A tryptophan sits on a helix of our target, a DUF952 domain-containing protein from flowering plants (Mesangiospermae), in a site that also offers phenylalanines, an isoleucine and an acidic loop. We rank variants of a 64-residue minibinder against it, making each from the best design so far, the incumbent. All structures and outcomes here are computed, not measured, and real binding may differ.

Target: MAEIEKEKGWNSCKNTKKGGGGGGGGEQGFCNDYVYRISTAEEWAELQTSGSTFGRQIDKSTGCIHLSNLHQVQWVLHNFFLNSKGQDLFLLQIHAKKLGDGLVYEAAADDSSKVFPHFYGPSRSFGPLPLDVVTKAEKIILSDAKFTCCLLS

Starting binder: QPGPDEQPGPFSRRALRLLKEQARAGMADTPEGRRILREMRRSIREQPDSPFRAEYREILRLAQ

The two are predicted to dock like this:
């Protein structure tokens, strides 16, 4: 089964990537192979200790673990993380495929062109994000009002 | 994605609907809910050009 056809409504780049099974063996134009969680050091430590996390209260109150695509991370950091009160931040790289059908892309209410990944749990019932979907965790440095991370170059 | 310390983020319509339901149902009765509401008030005050100001005002109104 060399060609992969994914639902176009929310995985169009993944359809192109999955179509790269023509005996190549290397990666093919992969967008959305990964989704990202901007995590506090405390959340990241808890995830490692407990094996899973329900996120912060705002995630619980909105019924999903909020994630970001790579190209959205800097915008999210600058708009919602500048006032982090000195907390160390980590960018968690998450293997999107391992989230299964619990991963849903939803538009922001104010701008339908801003579509963000959300994890609702395996049956669209709010469930924890498991540690084993995390492929990398890298520290985010805030210096002179600029965020840097080796995953963001 | 919402920021740390319950700072608000770019919410979907589904997320905003759930927050409005919780606001009506006594969100202000818990410390965690009060922190969410406080951070929305801060965002309205400190980010006057935020596209989310109208939605945050509505949530705050419903939580009264």
């Amino acid at each position: 089964m060399a060609e992969i056809e994914k639902e176009k409504g929310w995985n169009s780049c993944k359809n192109t990537k999955k179509g790269g099974g023509g005996g190549g063996g290397g990666e093919q134009g992969f967008c959305n192979d990964y989704v990202y969680r901007i995590s506090t050091a405390e959340e990241w430590a808890e995830l490692q200790t407990s094996g899973s996390t329900f996120g912060r209260q705002i995630d619980k109150s909105t019924g999903c673990i909020h994630l970001s695509n790579l190209h959205q991370v800097q915008w999210v950091l600058h708009n919602f993380f500048l006032n982090s009160k000195g907390q160390d931040l980590f960018l968690l790289q998450i293997h999107a495929k391992k989230l299964g059908d619990g991963l849903v892309y939803e538009a922001a209410a104010d701008d339908s062109s801003k579509v963000f990944p959300h994890f609702y749990g395996p049956s669209r019932s709010f469930g924890p994000l498991p540690l084993d979907v995390v492929t990398k965790a890298e520290k985010i440095i805030l210096s002179d009002a600029k965020f840097t991370c080796c995953l963001l170059s | 994605q919402p920021g740390p310390d319950e700072q608000p983020g770019p919410f979907s319509r589904r997320a905003l609907r759930l927050l409005k339901e919780q606001a009506r149902a006594g969100m202000a009765d818990t410390p965690e809910g009060r922190r969410i509401l406080r951070e929305m008030r801060r965002s309205i005050r400190e980010q006057p050009d935020s596209p989310f100001r109208a939605e945050y005002r509505e949530i705050l109104r419903l939580a009264q």

## Round 1: P10I/Q22V

Binder loop residue P10 rests against target W75, F80 and F116, while Q22, in helix 1, hydrogen-bonds to target S61. Would P10I/Q22V disrupt binding?

Result: Yes, predicted binding is severely disrupted. The variant cannot be placed reliably, so neither mutation can be singled out.

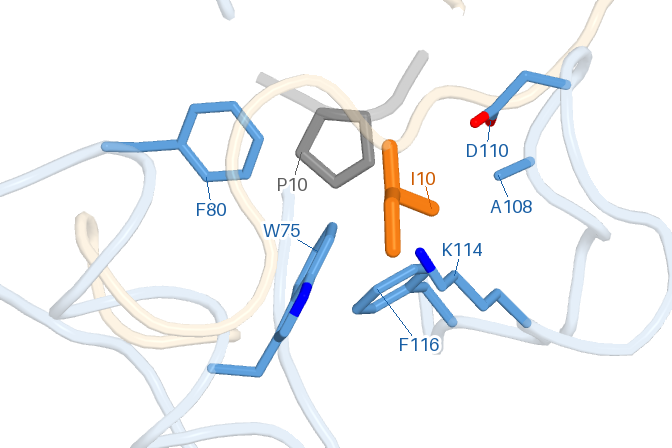
P10I laid onto the earlier pose (old side chain gray, new orange), with target residues including W75, F80 and F116 in blue. Each close-up shows one of several predicted models, with close polar atoms joined by dashes; the description keeps to bonds found in a majority of the models.

## Round 2: Q7L/P51H

Binder loop residue Q7 hydrogen-bonds to target N83's backbone, and P51, in helix 3, contacts target D110. Does Q7L/P51H bind better or worse?

Result: Far better, by prediction, and it becomes the incumbent. The pose shifts: binder L7 and P8 meet target I58, binder E6 forms a salt bridge with target R56, and binder H51 only grazes target D110. Covering the hydrophobic isoleucine plausibly helps, though either mutation could contribute.

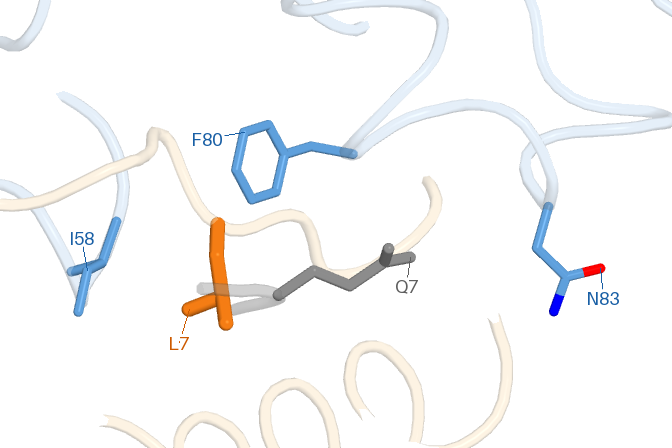
Q7L with target I58, F80 and N83.

## Round 3: R13Y/R53E

Binder R13, in helix 1, touches target A109, and R53, in helix 3, hydrogen-bonds to target N79's backbone. Does R13Y/R53E cost us anything?

Result: Yes, much of the predicted binding is lost. In a different pose, Y13 still meets target A109, but E53 has no stable partner. Glutamate cannot donate arginine's hydrogen bond, which may be part of the reason.

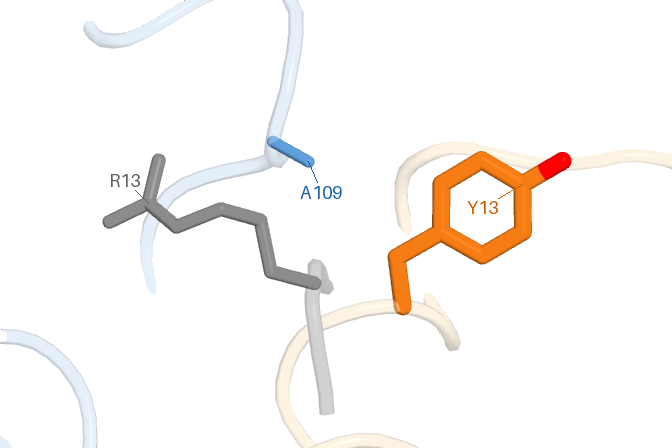
R13Y with target A109.

## Round 4: F52V

Binder F52, in helix 3, lies against target W75, N79, F80 and D110. Would F52V disrupt binding?

Result: Yes, modelled binding weakens. Valine reaches only target D110, and binder E6 loses its salt bridge. Either loss may matter in this incumbent, so we cannot conclude that the ring is essential.

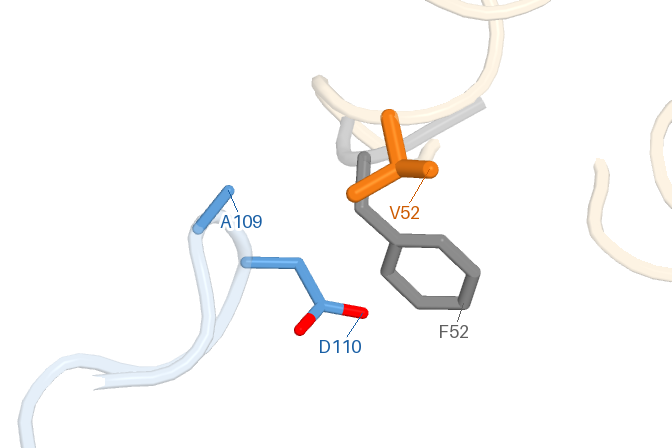
F52V with target A109 and D110, the old binder laid onto the new pose.

## Round 5: I36Q

Binder I36, in helix 2, sits against target Q57 and I58. If we order I36Q, should we expect better or worse binding?

Result: Far worse; predicted binding drops sharply. Glutamine only brushes target Q57, I58 and S61. A polar amide is probably a poor cover for the target's isoleucine.

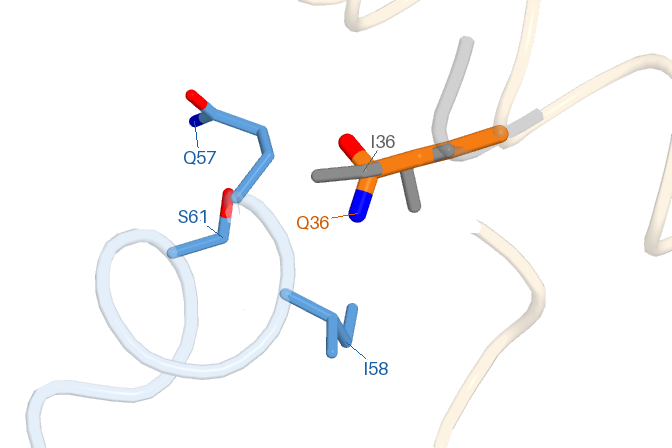
I36Q with target Q57, I58 and S61.

## Round 6: L7A

Binder L7 leans on target I58 from the loop. Does trimming it with L7A cost anything?

Result: Yes, computed binding falls. Alanine makes no lasting contact, the pose shifts, and binder P8 leaves target I58 and H66. This suggests that leucine's hydrophobic reach contributes to the gain in round 2.

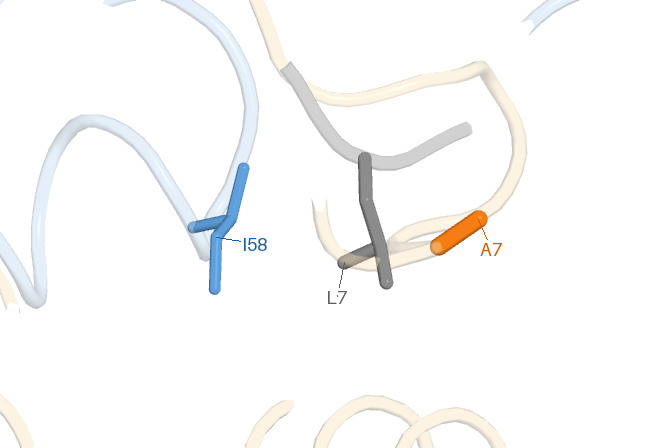
L7A with target I58.

## Round 7: E55K/Y56W

In binder helix 3, E55 sits near the like-charged target D110, and Y56 skims target F80. Would E55K/Y56W disrupt binding?

Result: Yes, heavily, according to the prediction. Lysine might seem a natural partner for aspartate, but no trustworthy pose emerges, leaving the loss unexplained.

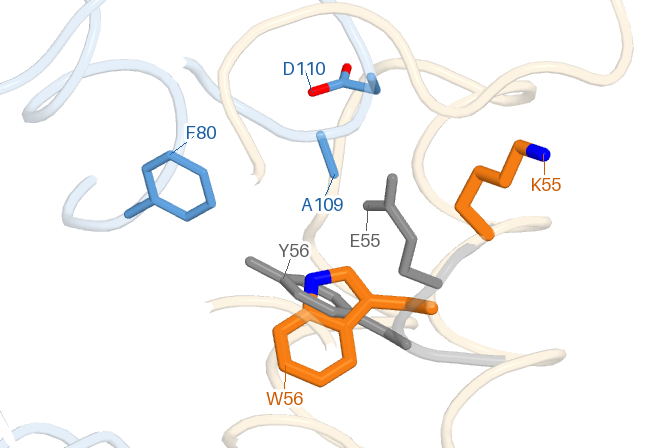
E55K/Y56W laid onto the earlier pose, with target F80, A109 and D110.

## Round 8: P8F

Binder P8, in the loop, nestles against target I58 and H66. Does P8F bind better or worse than the incumbent?

Result: Worse; predicted binding drops. Phenylalanine gives up both partners for a faint touch on target F80, and binder E6 loses target R56 and F81. Proline's compact, rigid ring may keep this loop seated.

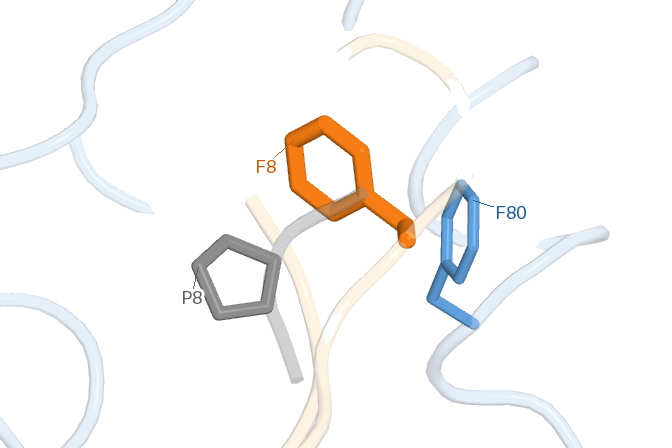
P8F with target F80, the old binder laid onto the new pose.

## Round 9: F11Y/F52Y

Binder loop residue F11 contacts target I58 and T62 and shares a backbone hydrogen bond with target A109. Binder F52 meets target W75, N79, F80 and D110. Is there a cost to F11Y/F52Y?

Result: Yes, modelled binding declines. In a shifted pose, Y11 loses target T62, while Y52 hydrogen-bonds to target D110 but leaves its other partners. The new bond apparently fails to repay the lost packing, though either hydroxyl could be responsible.

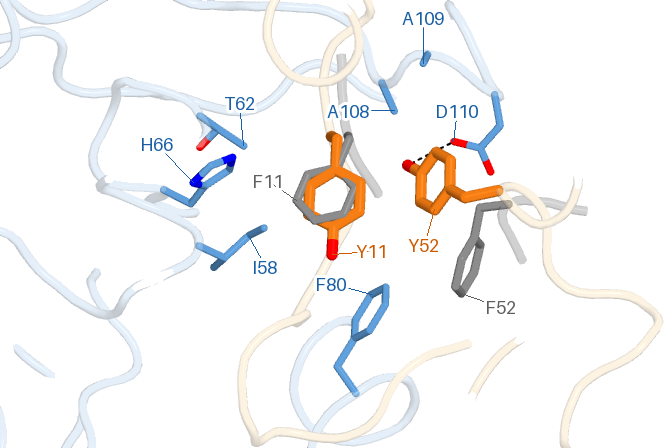
F11Y/F52Y with target residues including I58, T62, A109 and D110.

## Round 10: I36W

Return to binder I36, lying against target Q57 and I58. Would the larger side chain of I36W disrupt binding?

Result: Yes, binding is expected to weaken. Tryptophan keeps both partners and adds target S61, but binder P8, P10 and E46 each lose a contact. Alongside the glutamine result, this suggests a place for a hydrophobic residue of moderate size.

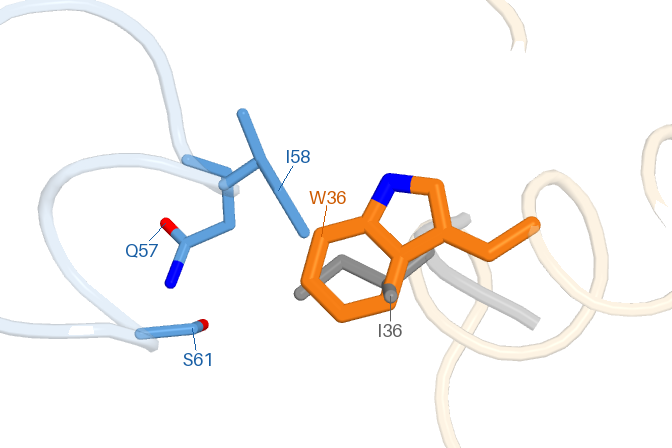
I36W with target Q57, I58 and S61.

## Round 11: L16V

Binder L16, in helix 1, just reaches target A109. Should L16V bind better or worse?

Result: Better; predicted binding improves, and this becomes the incumbent. Valine's own contact remains marginal. Elsewhere, binder F52 trades target F80 for D111 and K114, binder R53 picks up target F80, and binder E6 loses its salt bridge. The local contact does not explain the gain, which may be indirect.

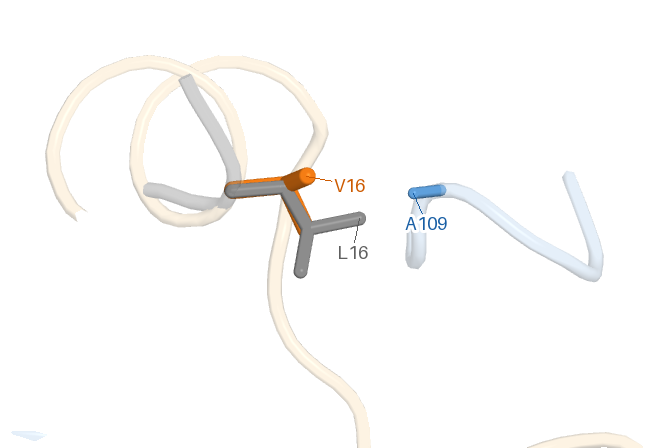
L16V with target A109.

## Round 12: E55T

Binder E55 still holds its negative charge near target D110. Does E55T cost us anything?

Result: No, predicted binding holds about level, and the incumbent stays. Threonine removes the like charge and hydrogen-bonds to target D110, so that repulsion is probably a minor burden.

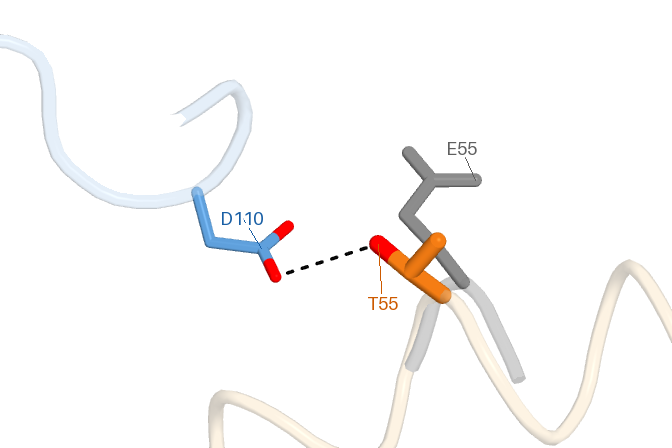
E55T with target D110.

## Round 13: P10F/F52Y

Binder P10 sits among target W75, F80, A108 and F116, while binder F52 now meets target W75, D110, D111 and K114. Would P10F/F52Y disrupt binding?

Result: Yes, computed binding falls steeply. F10 contacts target V76, A108, K114 and F116, and Y52 contacts target F80 and D110, so both leave target W75. Phenylalanine may be too bulky for proline's niche, though the tyrosine could share the blame.

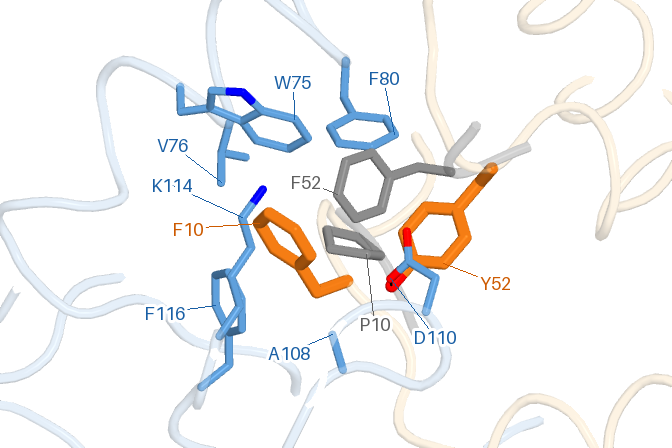
P10F/F52Y with target residues including W75, F80, D110 and F116.

## Round 14: R13P/Y56F

Binder R13 lightly touches target A107 and A109, as binder Y56 does target F80. Does R13P/Y56F bind better or worse?

Result: Neither; the prediction is about the same, and we keep the incumbent. P13 settles against target A109 and F56 against target F80, but binder R53 loses its hydrogen bond to target N79. Gains and losses may cancel.

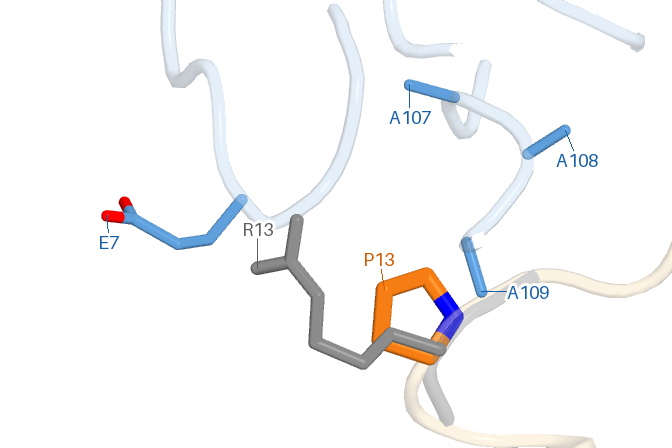
R13P with target E7, A107, A108 and A109.

## Round 15: P4I/P10W

In the binder's loop, the P4 backbone hydrogen-bonds to target Q87, and P10 occupies its niche beside target W75 and F80. Does P4I/P10W carry a cost?

Result: Yes, a large loss of predicted binding. I4 merely grazes target T40 and Q87, while W10 lies against target H66, L67, V76 and F116. Again a larger residue abandons target W75 and F80, suggesting a poor fit, although the lost hydrogen bond may also count.

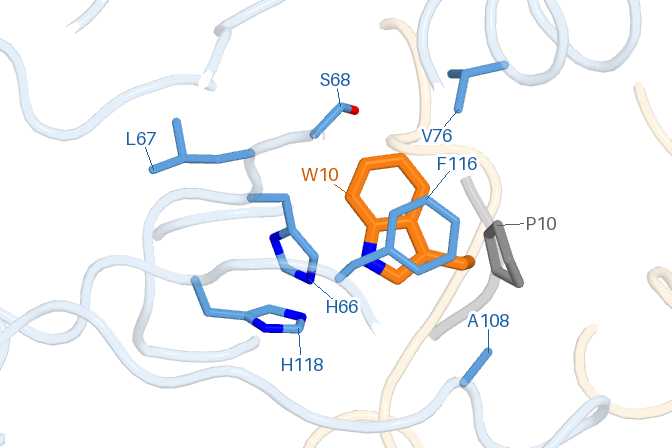
P10W with target residues including H66, L67, V76 and F116.

## Round 16: P2H/F52D

Binder loop residue P2 brushes target E42, and binder F52 spans target W75, D110, D111 and K114. Would P2H/F52D disrupt binding?

Result: No, modelled binding looks undisturbed, and the incumbent remains. H2 finds no regular partner, and D52 keeps only target W75. The contacts do not explain why aspartate is tolerated here when valine hurts the earlier incumbent.

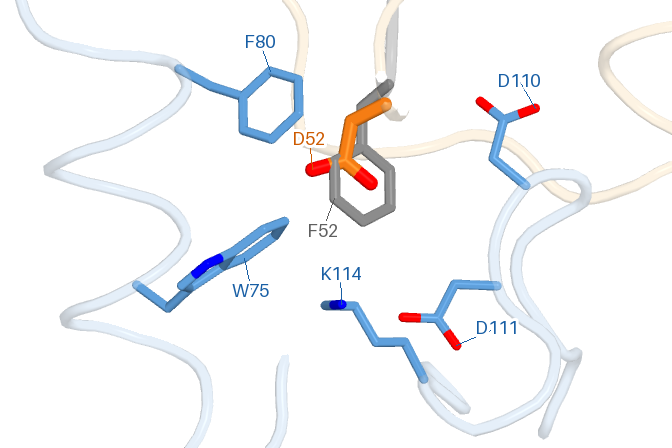
F52D with target W75, F80, D110, D111 and K114.

## Round 17: R14V

Binder R14, in helix 1, hydrogen-bonds to target T62's backbone and to target Y120, which it also lies against. Does R14V bind better or worse?

Result: Far worse; predicted binding plunges. The pose changes, and valine only skims target H118. Arginine's reach and hydrogen-bond donors probably anchor this helix, and valine offers neither.

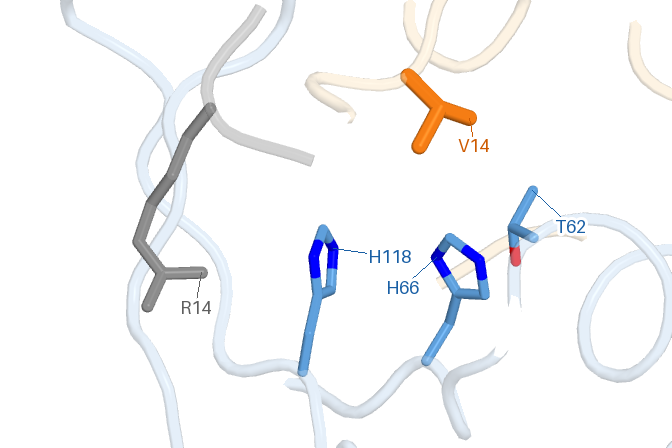
R14V with target T62, H66 and H118, the old binder laid onto the new pose.

## What does this target want?

The best design carries Q7L/L16V/P51H and is predicted to bind far better than the start, with a confidently modelled interface.

Final binder: QPGPDELPGPFSRRAVRLLKEQARAGMADTPEGRRILREMRRSIREQPDSHFRAEYREILRLAQ

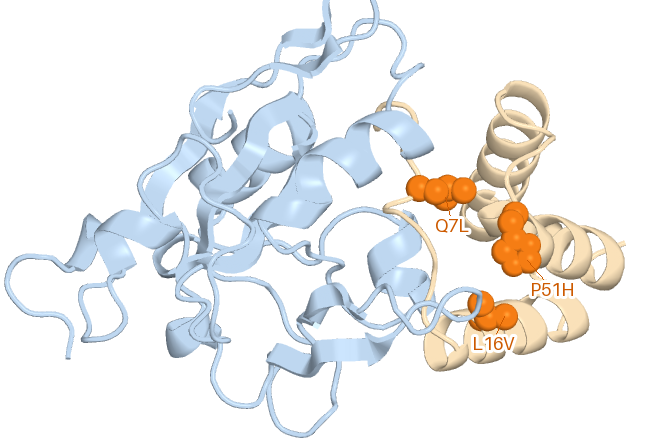
The final complex, target pale blue and binder pale orange, with side chains that differ from the start as orange spheres.

The predictions favor hydrophobic cover for target I58: leucine at binder position 7, proline at 8 and isoleucine at 36. They also favor arginine at binder position 14, bridging target T62 and Y120, and valine at 16, for less obvious reasons. Binder P10, facing the target's aromatic cluster, looks worth keeping, as do binder F11 and R53, though that evidence comes only from paired mutations.

In these models, the changes to avoid in the binder are shortening 7 or 14, enlarging 8 or probably 10, and making 36 polar or bulky. Preferences near target D110 are less clear: binder position 52 gives mixed answers, and neither variant that adds a hydrogen bond to that aspartate improves predicted binding.